The target is a DUF3828 domain-containing protein from Acinetobacter.

Target sequence: MKKYLGLFLLLSSTHASAQTMYCVQTSRDLISELYRDYPVQSTKDLAGASRQVLRQYFDSHLVQLLLREQKCAAKVHGQCNLDFNILSNSQDVADDVAIRVLAANEHQAKLKVGEQILNFKMRMENNCMRIQDIEYQEIGRLKQILSRK

Starting nanobody, numbered sequentially rather than by an antibody scheme: DVQLVESGGGLVQPGGSLRLSCAYSGSTYTDLPTDWYRQAPGKERELVAGIEYDVVASADSTNYADSVKGRFTISRDSAKNTVYLQMNSLKPEDTAVYYCNAQNWEDDTGENYWGQGTQVTVSS

In silico complex, binder last:
């Protein structure tokens, strides 16, 4: 029945998914996409990614701060404020590092990544879940770190 | 501070079913590694089932004691802050107090939190 096949294709909404980039509704799903795309053992540099990539995970304000950090690093030909992996806060990460979720709700995703606690502050922006900030054990918040001069 | 409240226990005939609930009370923790244990009178407490969210797999990872595999199912409803144990095909040997346990790994010691337990009695 060709009439019903056309209707089913419209109901699948596959083109809406392709247009929205990562538009998930829960902090748990966003965290899973993030660590799947940027595993803790990976050499991929999320903090140095393009605006298009950064906006998949971070809210607009944090994206601006990360892009400002990139420009600062390029100007000084080195490190500016950011000298650690923002997803692990550890340089001794092994291949078998456990990622344990302690809390995941509309405002927060608190994780234990190896021996480090990362507290992702979450918000909805344009109907998509985004990371507003990351709080690291003992060194403070990513927004505060990125706002140094 | 994590507080756990078990419910759903009771008296059931062999071959029957029960669903236990473990609710996280007074806490924002919704996704801690959570286990069900049971203890029959005069016996040591034993692990029954466990659940932990696997970030990479984007799914809950579950495990079961051999004695309950295929009969019991552990699951999580994060919107309700609750972990469930669906118990089917119950046997008299399943008679015990069932406890839920959560492990808070915020520090390196993995602090354990226990509920007060719920009685399950399987009898003719």
């Amino acid at each position: 029945m060709k009439k019903y096949l056309g209707l089913f294709l419209l109901l699948s909404s596959t083109h809406a998914s392709a247009q929205t980039m990562y538009c998930v509704q829960t902090s748990r799903d966003l965290i899973s996409e993030l660590y799947r795309d940027y595993p803790v053992q990976s050499t991929k540099d999320l903090a140095g990614a393009s605006r298009q990539v950064l906006r998949q995970y971070f809210d607009s304000h944090l994206v601006q701060l990360l892009l400002r950090e990139q420009k600062c690093a390029a100007k000084v030909h080195g490190q500016c404020n950011l000298d650690f992996n923002i997803l692990s806060n550890s340089q001794d990460v092994a291949d078998d590092v456990a990622i344990r979720v302690l809390a995941a709700n509309e405002h927060q995703a608190k994780l234990k990544v190896g021996e480090q606690i990362l507290n992702f502050k979450m918000r909805m922006e344009n109907n998509c879940m985004r990371i507003q900030d990351i709080e690291y054990q003992e060194i403070g918040r990513l927004k505060q770190i990125l706002s140094r001069k | 501070d994590v507080q756990l409240v078990e419910s759903g226990g009771g008296l059931v005939q062999p071959g029957g079913s029960l669903r236990l609930s473990c609710a996280y009370s007074g806490s924002t923790y919704t996704d801690l590694p959570t286990d069900w244990y049971r203890q029959a009178p005069g016996k040591e407490r034993e692990l029954v089932a466990g659940i932990e969210y696997d970030v990479v797999a984007s799914a809950d990872s579950t495990n079961y004691a051999d004695s309950v595999k295929g009969r019991f199912t552990i699951s999580r409803d994060s919107a309700k802050n609750t972990v469930y144990l669906q118990m089917n095909s119950l046997k008299p040997e399943d008679t015990a107090v069932y406890y839920c346990n959560a492990q808070n790994w915020e520090d390196d010691t993995g602090e354990n939190y226990w509920g007060q337990g719920t009685q399950v009695t399987v009898s003719s």

All structures and binding changes here were predicted by computation, not measured.

## Round 1: E52D

The E52D variant was predicted to engage the target less strongly than the starting design, which remained the template, the best design so far. The substitution shortened an acidic CDR2 side chain by one carbon. Neither version could be placed reliably on the target, so no contact explained the loss.

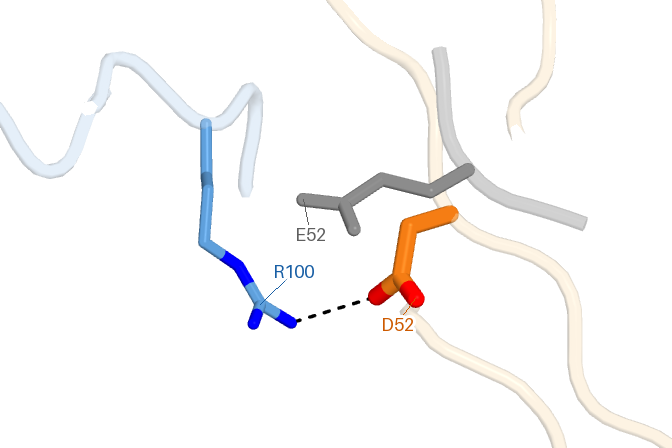
E52D near target R100, with the old side chain gray, the new one orange and target residues blue. These views use one predicted model apiece and draw its polar contacts as dashes; the text goes by what most predictions agree on, which may be fewer bonds.

## Round 2: S58A

The predicted binding outcome for S58A in CDR2 was a wash, and the template stayed. Alanine removed the serine hydroxyl, but with the binding position uncertain both before and after, this said little about that group's role.

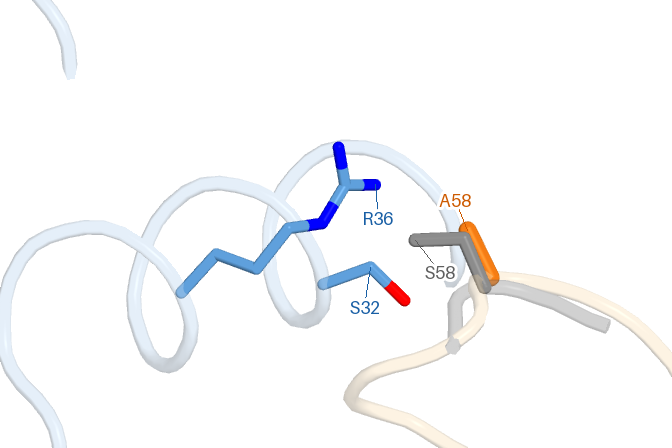
S58A with target S32 and R36.

## Round 3: W105F and N112G

Introduced together into CDR3, W105F and N112G compromised predicted affinity and were dropped. One shrank an aromatic side chain and the other made the backbone more flexible. There was still no dependable model of the complex, and either could have been responsible.

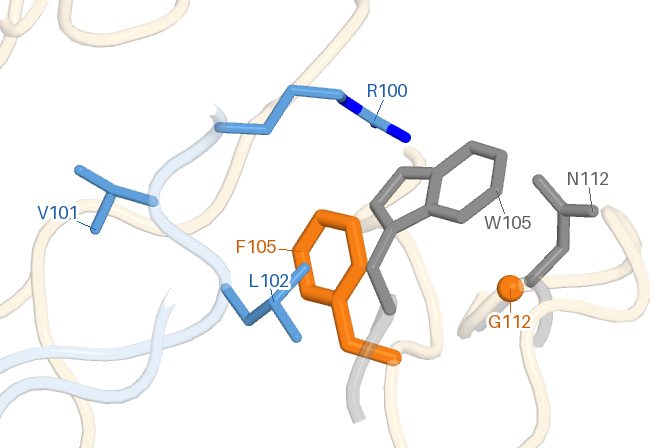
W105F and N112G with target R100, V101 and L102, the old binder overlaid on the new pose.

## Round 4: P33L and V55E

The variant with P33L in CDR1 and V55E in CDR2 was modelled to bind less strongly than the template and was set aside. It replaced a rigid proline and put a charge on a hydrophobic position. The binder's placement remained unresolved, leaving the cause open.

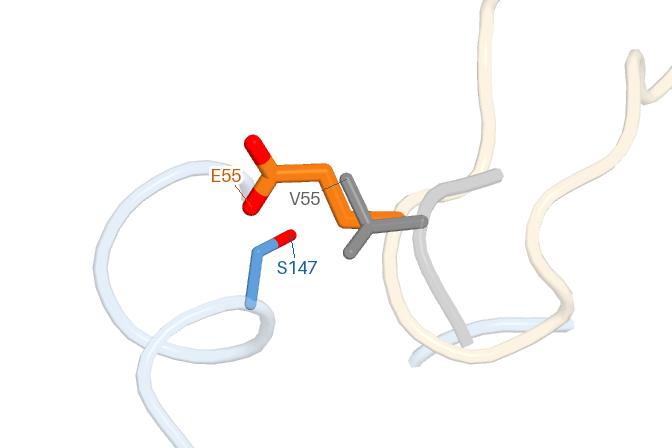
V55E near target S147, the old binder overlaid on the new pose.

## Round 5: T30S and E111Y

For T30S in CDR1 with E111Y in CDR3, the predicted outcome was a gain, and the pair entered the template. A credible binding position emerged, in which binder S30 formed a main-chain hydrogen bond with the backbone of target A104, on a strand. Binder Y111 made no persistent contact with the target.

Removing the threonine methyl may have let CDR1 settle against the strand, or replacing the glutamate may have helped indirectly. Neither substitution was tested alone.

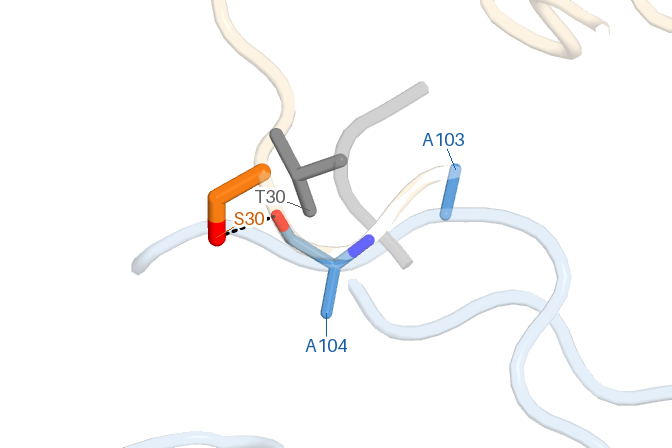
T30S with target A103 and A104.

## Round 6: Y29F and V56P

Together, Y29F in CDR1 and V56P in CDR2 improved computed affinity, and both were carried forward. Binder Y29 had rested against target A103, A104, N105 and Q108, hydrogen bonding to Q108. Phenylalanine gave up that bond, kept the packing and extended it to target K110.

Binder P56 lay against target I99 as valine had, while neighboring binder V55 gained contact with target R100. Proline may have steadied CDR2, and the ring at 29 may have seated better without its hydroxyl, but their contributions could not be separated.

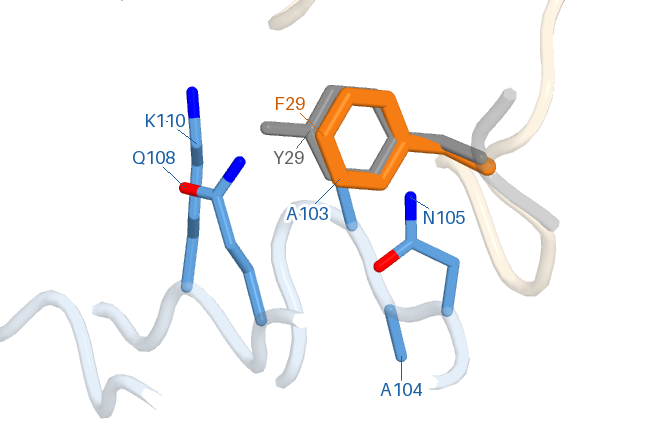
Y29F with target A103, A104, N105, Q108 and K110.

## Round 7: D31E and Q103E

The variant carrying D31E in CDR1 and Q103E in CDR3 was predicted to engage the target less strongly than the template, and was not kept. Binder D31 had formed a salt bridge with R28 on a target helix. The longer glutamate preserved it and added packing against target R28 and V101. Binder residue 103 only grazed target L102 in either form.

These contacts did not explain the loss. A new charge beside a leucine, or strain in the longer side chain at 31, might have cost more than the packing returned.

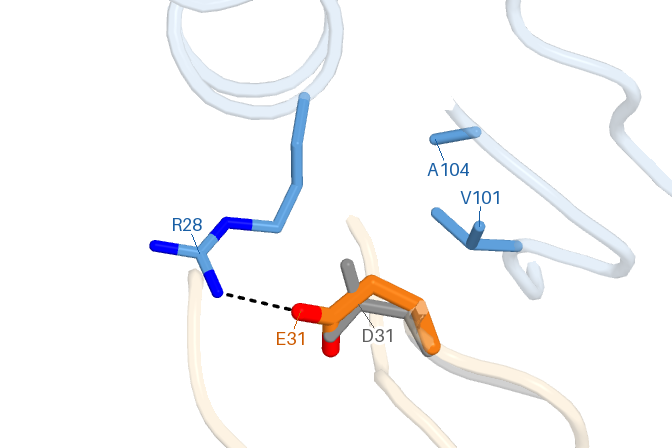
D31E with target R28, V101 and A104.

## Round 8: W105Y

The computed outcome for W105Y was a large loss, so tryptophan stayed. In CDR3, W105 had lain against target L102 and I117 and made a backbone hydrogen bond to target K110. With tyrosine, the complex could no longer be modelled reliably. The broad indole probably covered these hydrophobic strand residues in a way that a smaller, hydroxyl-tipped ring could not.

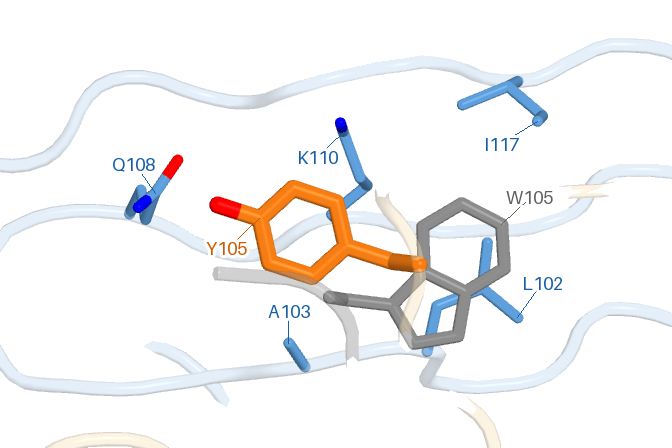
W105Y with target L102, A103, Q108, K110 and I117.

## Round 9: F29Y and D108Y

Introduced together, F29Y in CDR1 and D108Y in CDR3 roughly conserved predicted affinity, and the template was unchanged. Binder Y29 recovered its hydrogen bond to target Q108 but no longer packed against Q108 or K110. Binder D108 had formed a salt bridge with target K110. Tyrosine instead leaned on target I117 and N119 and hydrogen bonded to N119 and E135, while binder E106 gained a backbone hydrogen bond to K110.

The new contacts may have offset the lost ones, though neither substitution was shown to be neutral by itself.

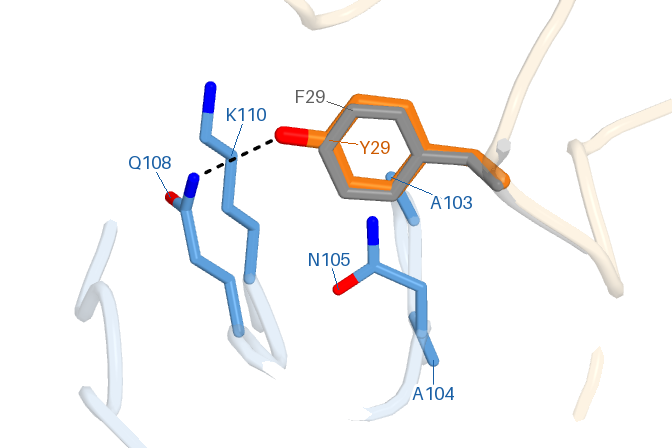
F29Y with target A103, A104, N105, Q108 and K110.

## Round 10: T28D

The T28D variant was predicted to bind about as strongly as the template and was not adopted. Threonine and aspartate at this CDR1 position both hydrogen bonded to target N105. An asparagine amide can partner either a hydroxyl or a carboxylate, which plausibly explained the tolerance on this template.

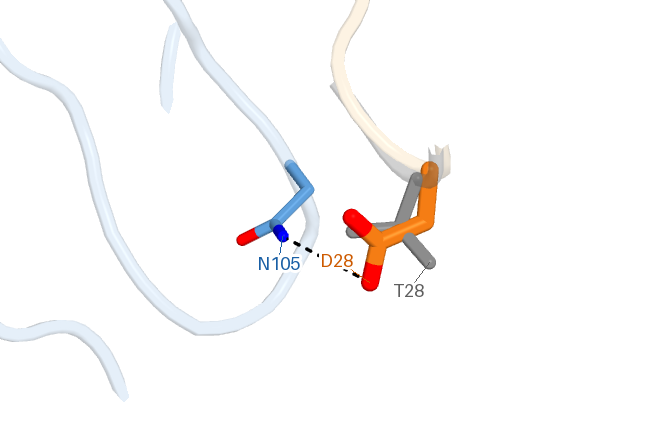
T28D with target N105.

## Round 11: D108A

For D108A, the modelled binding outcome was a loss, and aspartate was retained. Alanine removed the salt bridge from CDR3 to target K110 and made no lasting contact of its own. Set beside the tyrosine of round 9, this suggested that binder position 108 needed to reach the target, through either a charge pair or compensating contacts.

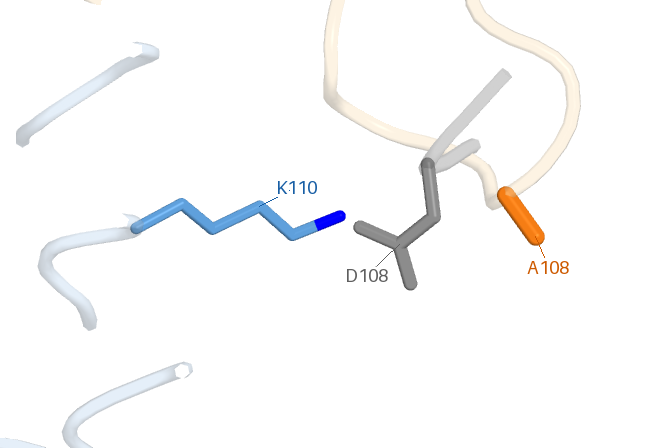
D108A with target K110.

## Round 12: S30G and E52R

Combining S30G in CDR1 with E52R in CDR2 severely compromised predicted affinity, and both were discarded. Binder S30 had held the backbone of target A104 through main-chain and side-chain hydrogen bonds. Binder E52 had lain along target R100 and formed a salt bridge with it.

The variant had no well-defined position on the target. Glycine removed a hydroxyl and could have loosened CDR1, while arginine could have been repelled by R100. Either or both may have been responsible.

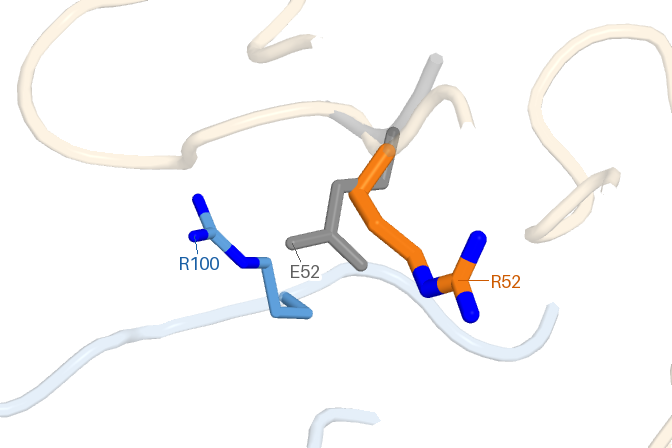
E52R with target R100.

## Round 13: E52V

The E52V variant was predicted to engage the target more strongly than the template, and replaced it. Valine kept the packing against target R100 but gave up the salt bridge, and binder V55 lost a backbone hydrogen bond to target S32.

The contacts alone therefore did not account for the gain. A compact, uncharged side chain may have suited the hydrocarbon portion of R100 without the cost of stripping water from a carboxylate. That reading also fitted the predicted losses in the variants with aspartate or arginine here.

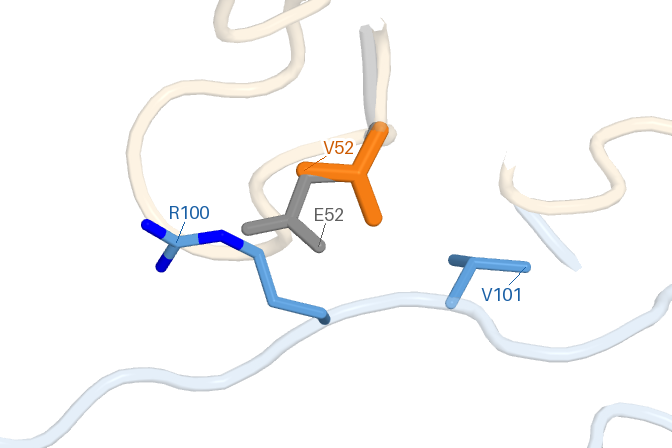
E52V with target R100 and V101.

## Round 14: W105Y and D107G

The predicted outcome for W105Y with D107G, both in CDR3, was a loss, and the template stood. Binder W105 had covered target L102, A103 and I117. Tyrosine kept L102 and the backbone hydrogen bond to target K110 but no longer reached A103 or I117.

Binder G107 made a backbone hydrogen bond to K110 where aspartate had had no stable contact. However, the salt bridge from binder D108 to K110 disappeared, as did the backbone hydrogen bond from binder T28 to target N105. Reduced hydrophobic coverage and a shifted loop could both have contributed.

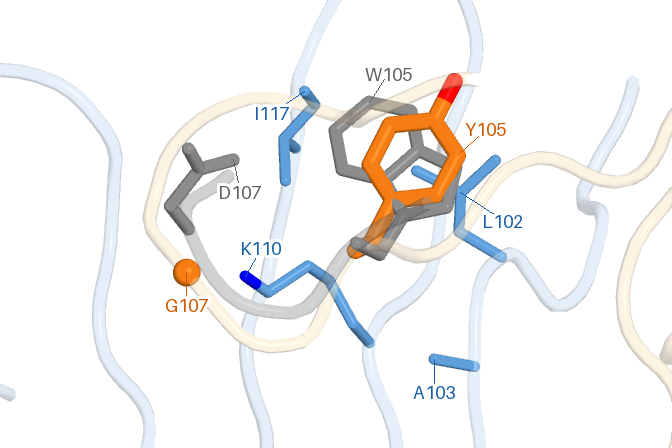
W105Y and D107G with target L102, A103, K110 and I117.

## Round 15: T28D and W105Y

Paired in the binder, T28D and W105Y compromised computed affinity and were not carried forward. Binder T28 had hydrogen bonded to target N105 through both backbone and side chain, whereas aspartate only brushed target A104 and N105. Binder Y105 again kept target L102 and the backbone bond to K110 while losing A103 and I117. Tyrosine was a likely contributor, given round 8, but the weakened CDR1 contact may also have mattered.

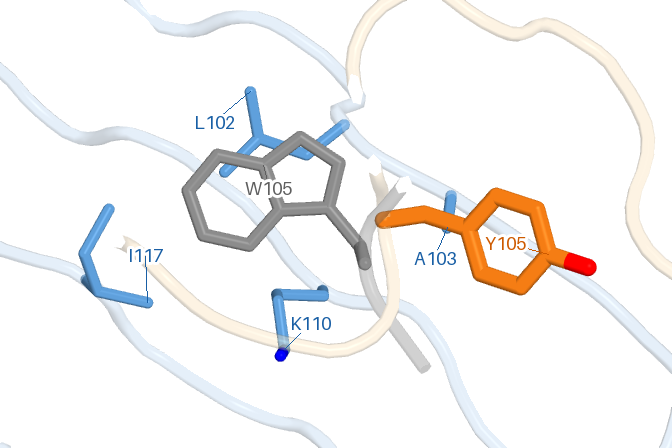
W105Y with target L102, A103, K110 and I117.

## Round 16: T28D and D108A

The variant with T28D and D108A was predicted to bind far less strongly than the template and was rejected. The original residues had supplied hydrogen bonds to target N105 and the salt bridge to target K110, and without them the binder could not be placed dependably. On the previous template, T28D alone had been tolerated and D108A alone had been a plain loss. Disturbing CDR1 and CDR3 together may have compounded the cost.

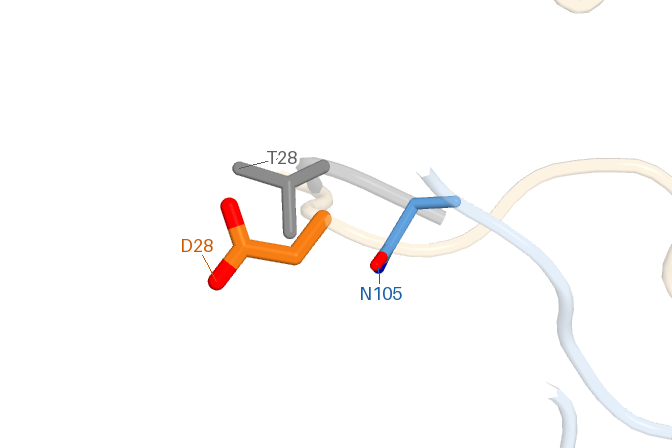
T28D with target N105.

## Round 17: F29R

For F29R, the predicted binding outcome was a large loss, and phenylalanine stayed. Its ring had nestled against target A103, A104, N105, Q108 and K110, while arginine only skimmed N105. The neighboring hydrogen bonds from binder T28 to target N105 were lost, along with the main-chain bond from binder S30 to target A104. The ring probably anchored this stretch of CDR1, a role ill suited to a flexible, positive side chain near target K110.

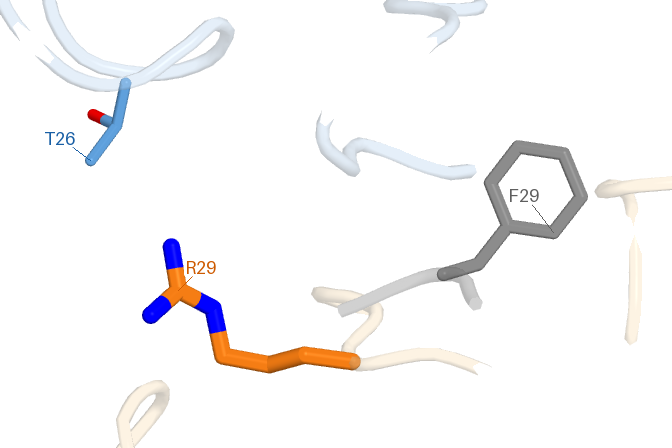
F29R with target T26, the old binder overlaid on the new pose.

## The resulting design and what the target favored

The best design was the round 13 template, carrying Y29F, T30S, E52V, V56P and E111Y. It was predicted to bind far better than the starting nanobody, with moderate confidence in the modelled interface.

Final sequence: DVQLVESGGGLVQPGGSLRLSCAYSGSTFSDLPTDWYRQAPGKERELVAGIVYDVPASADSTNYADSVKGRFTISRDSAKNTVYLQMNSLKPEDTAVYYCNAQNWEDDTGYNYWGQGTQVTVSS

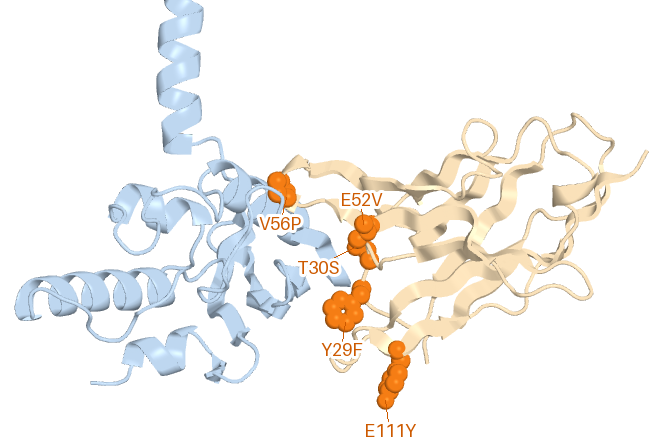
The whole final complex, with the target pale blue, the binder pale orange and side chains differing from the start as orange spheres.

The predictions favored a binder that followed the target strand from I99 to N105, combining backbone hydrogen bonds with hydrophobic cover. The clearest needs were an aromatic ring at binder 29, over target A103 to N105, and tryptophan at binder 105, over target L102, A103 and I117. Binder 52 did best with a small hydrophobic side chain against target R100, while binder 108 benefited from an acid facing target K110. Small hydroxyl-bearing residues at binder 28 and 30 supported the bonds to target N105 and A104.

Other modelled contacts were less directly tested. Binder Y53 and V55 paired with the backbone of target V101 and I99, with V55 also lying against target I31, Y35, R100 and L111 and binder P56 against I99. Binder L32 and P33 covered target A103 and L102. On the helical side, binder D31, Y53 and S58 made polar contacts with target R28, S32 and R36, respectively.

The predictions argued against arginine at binder 29, a smaller ring at 105, alanine at 108 and, more tentatively, any charge at 52. They favored preserving the packing along the strands over adding a salt bridge wherever the target offered a charge.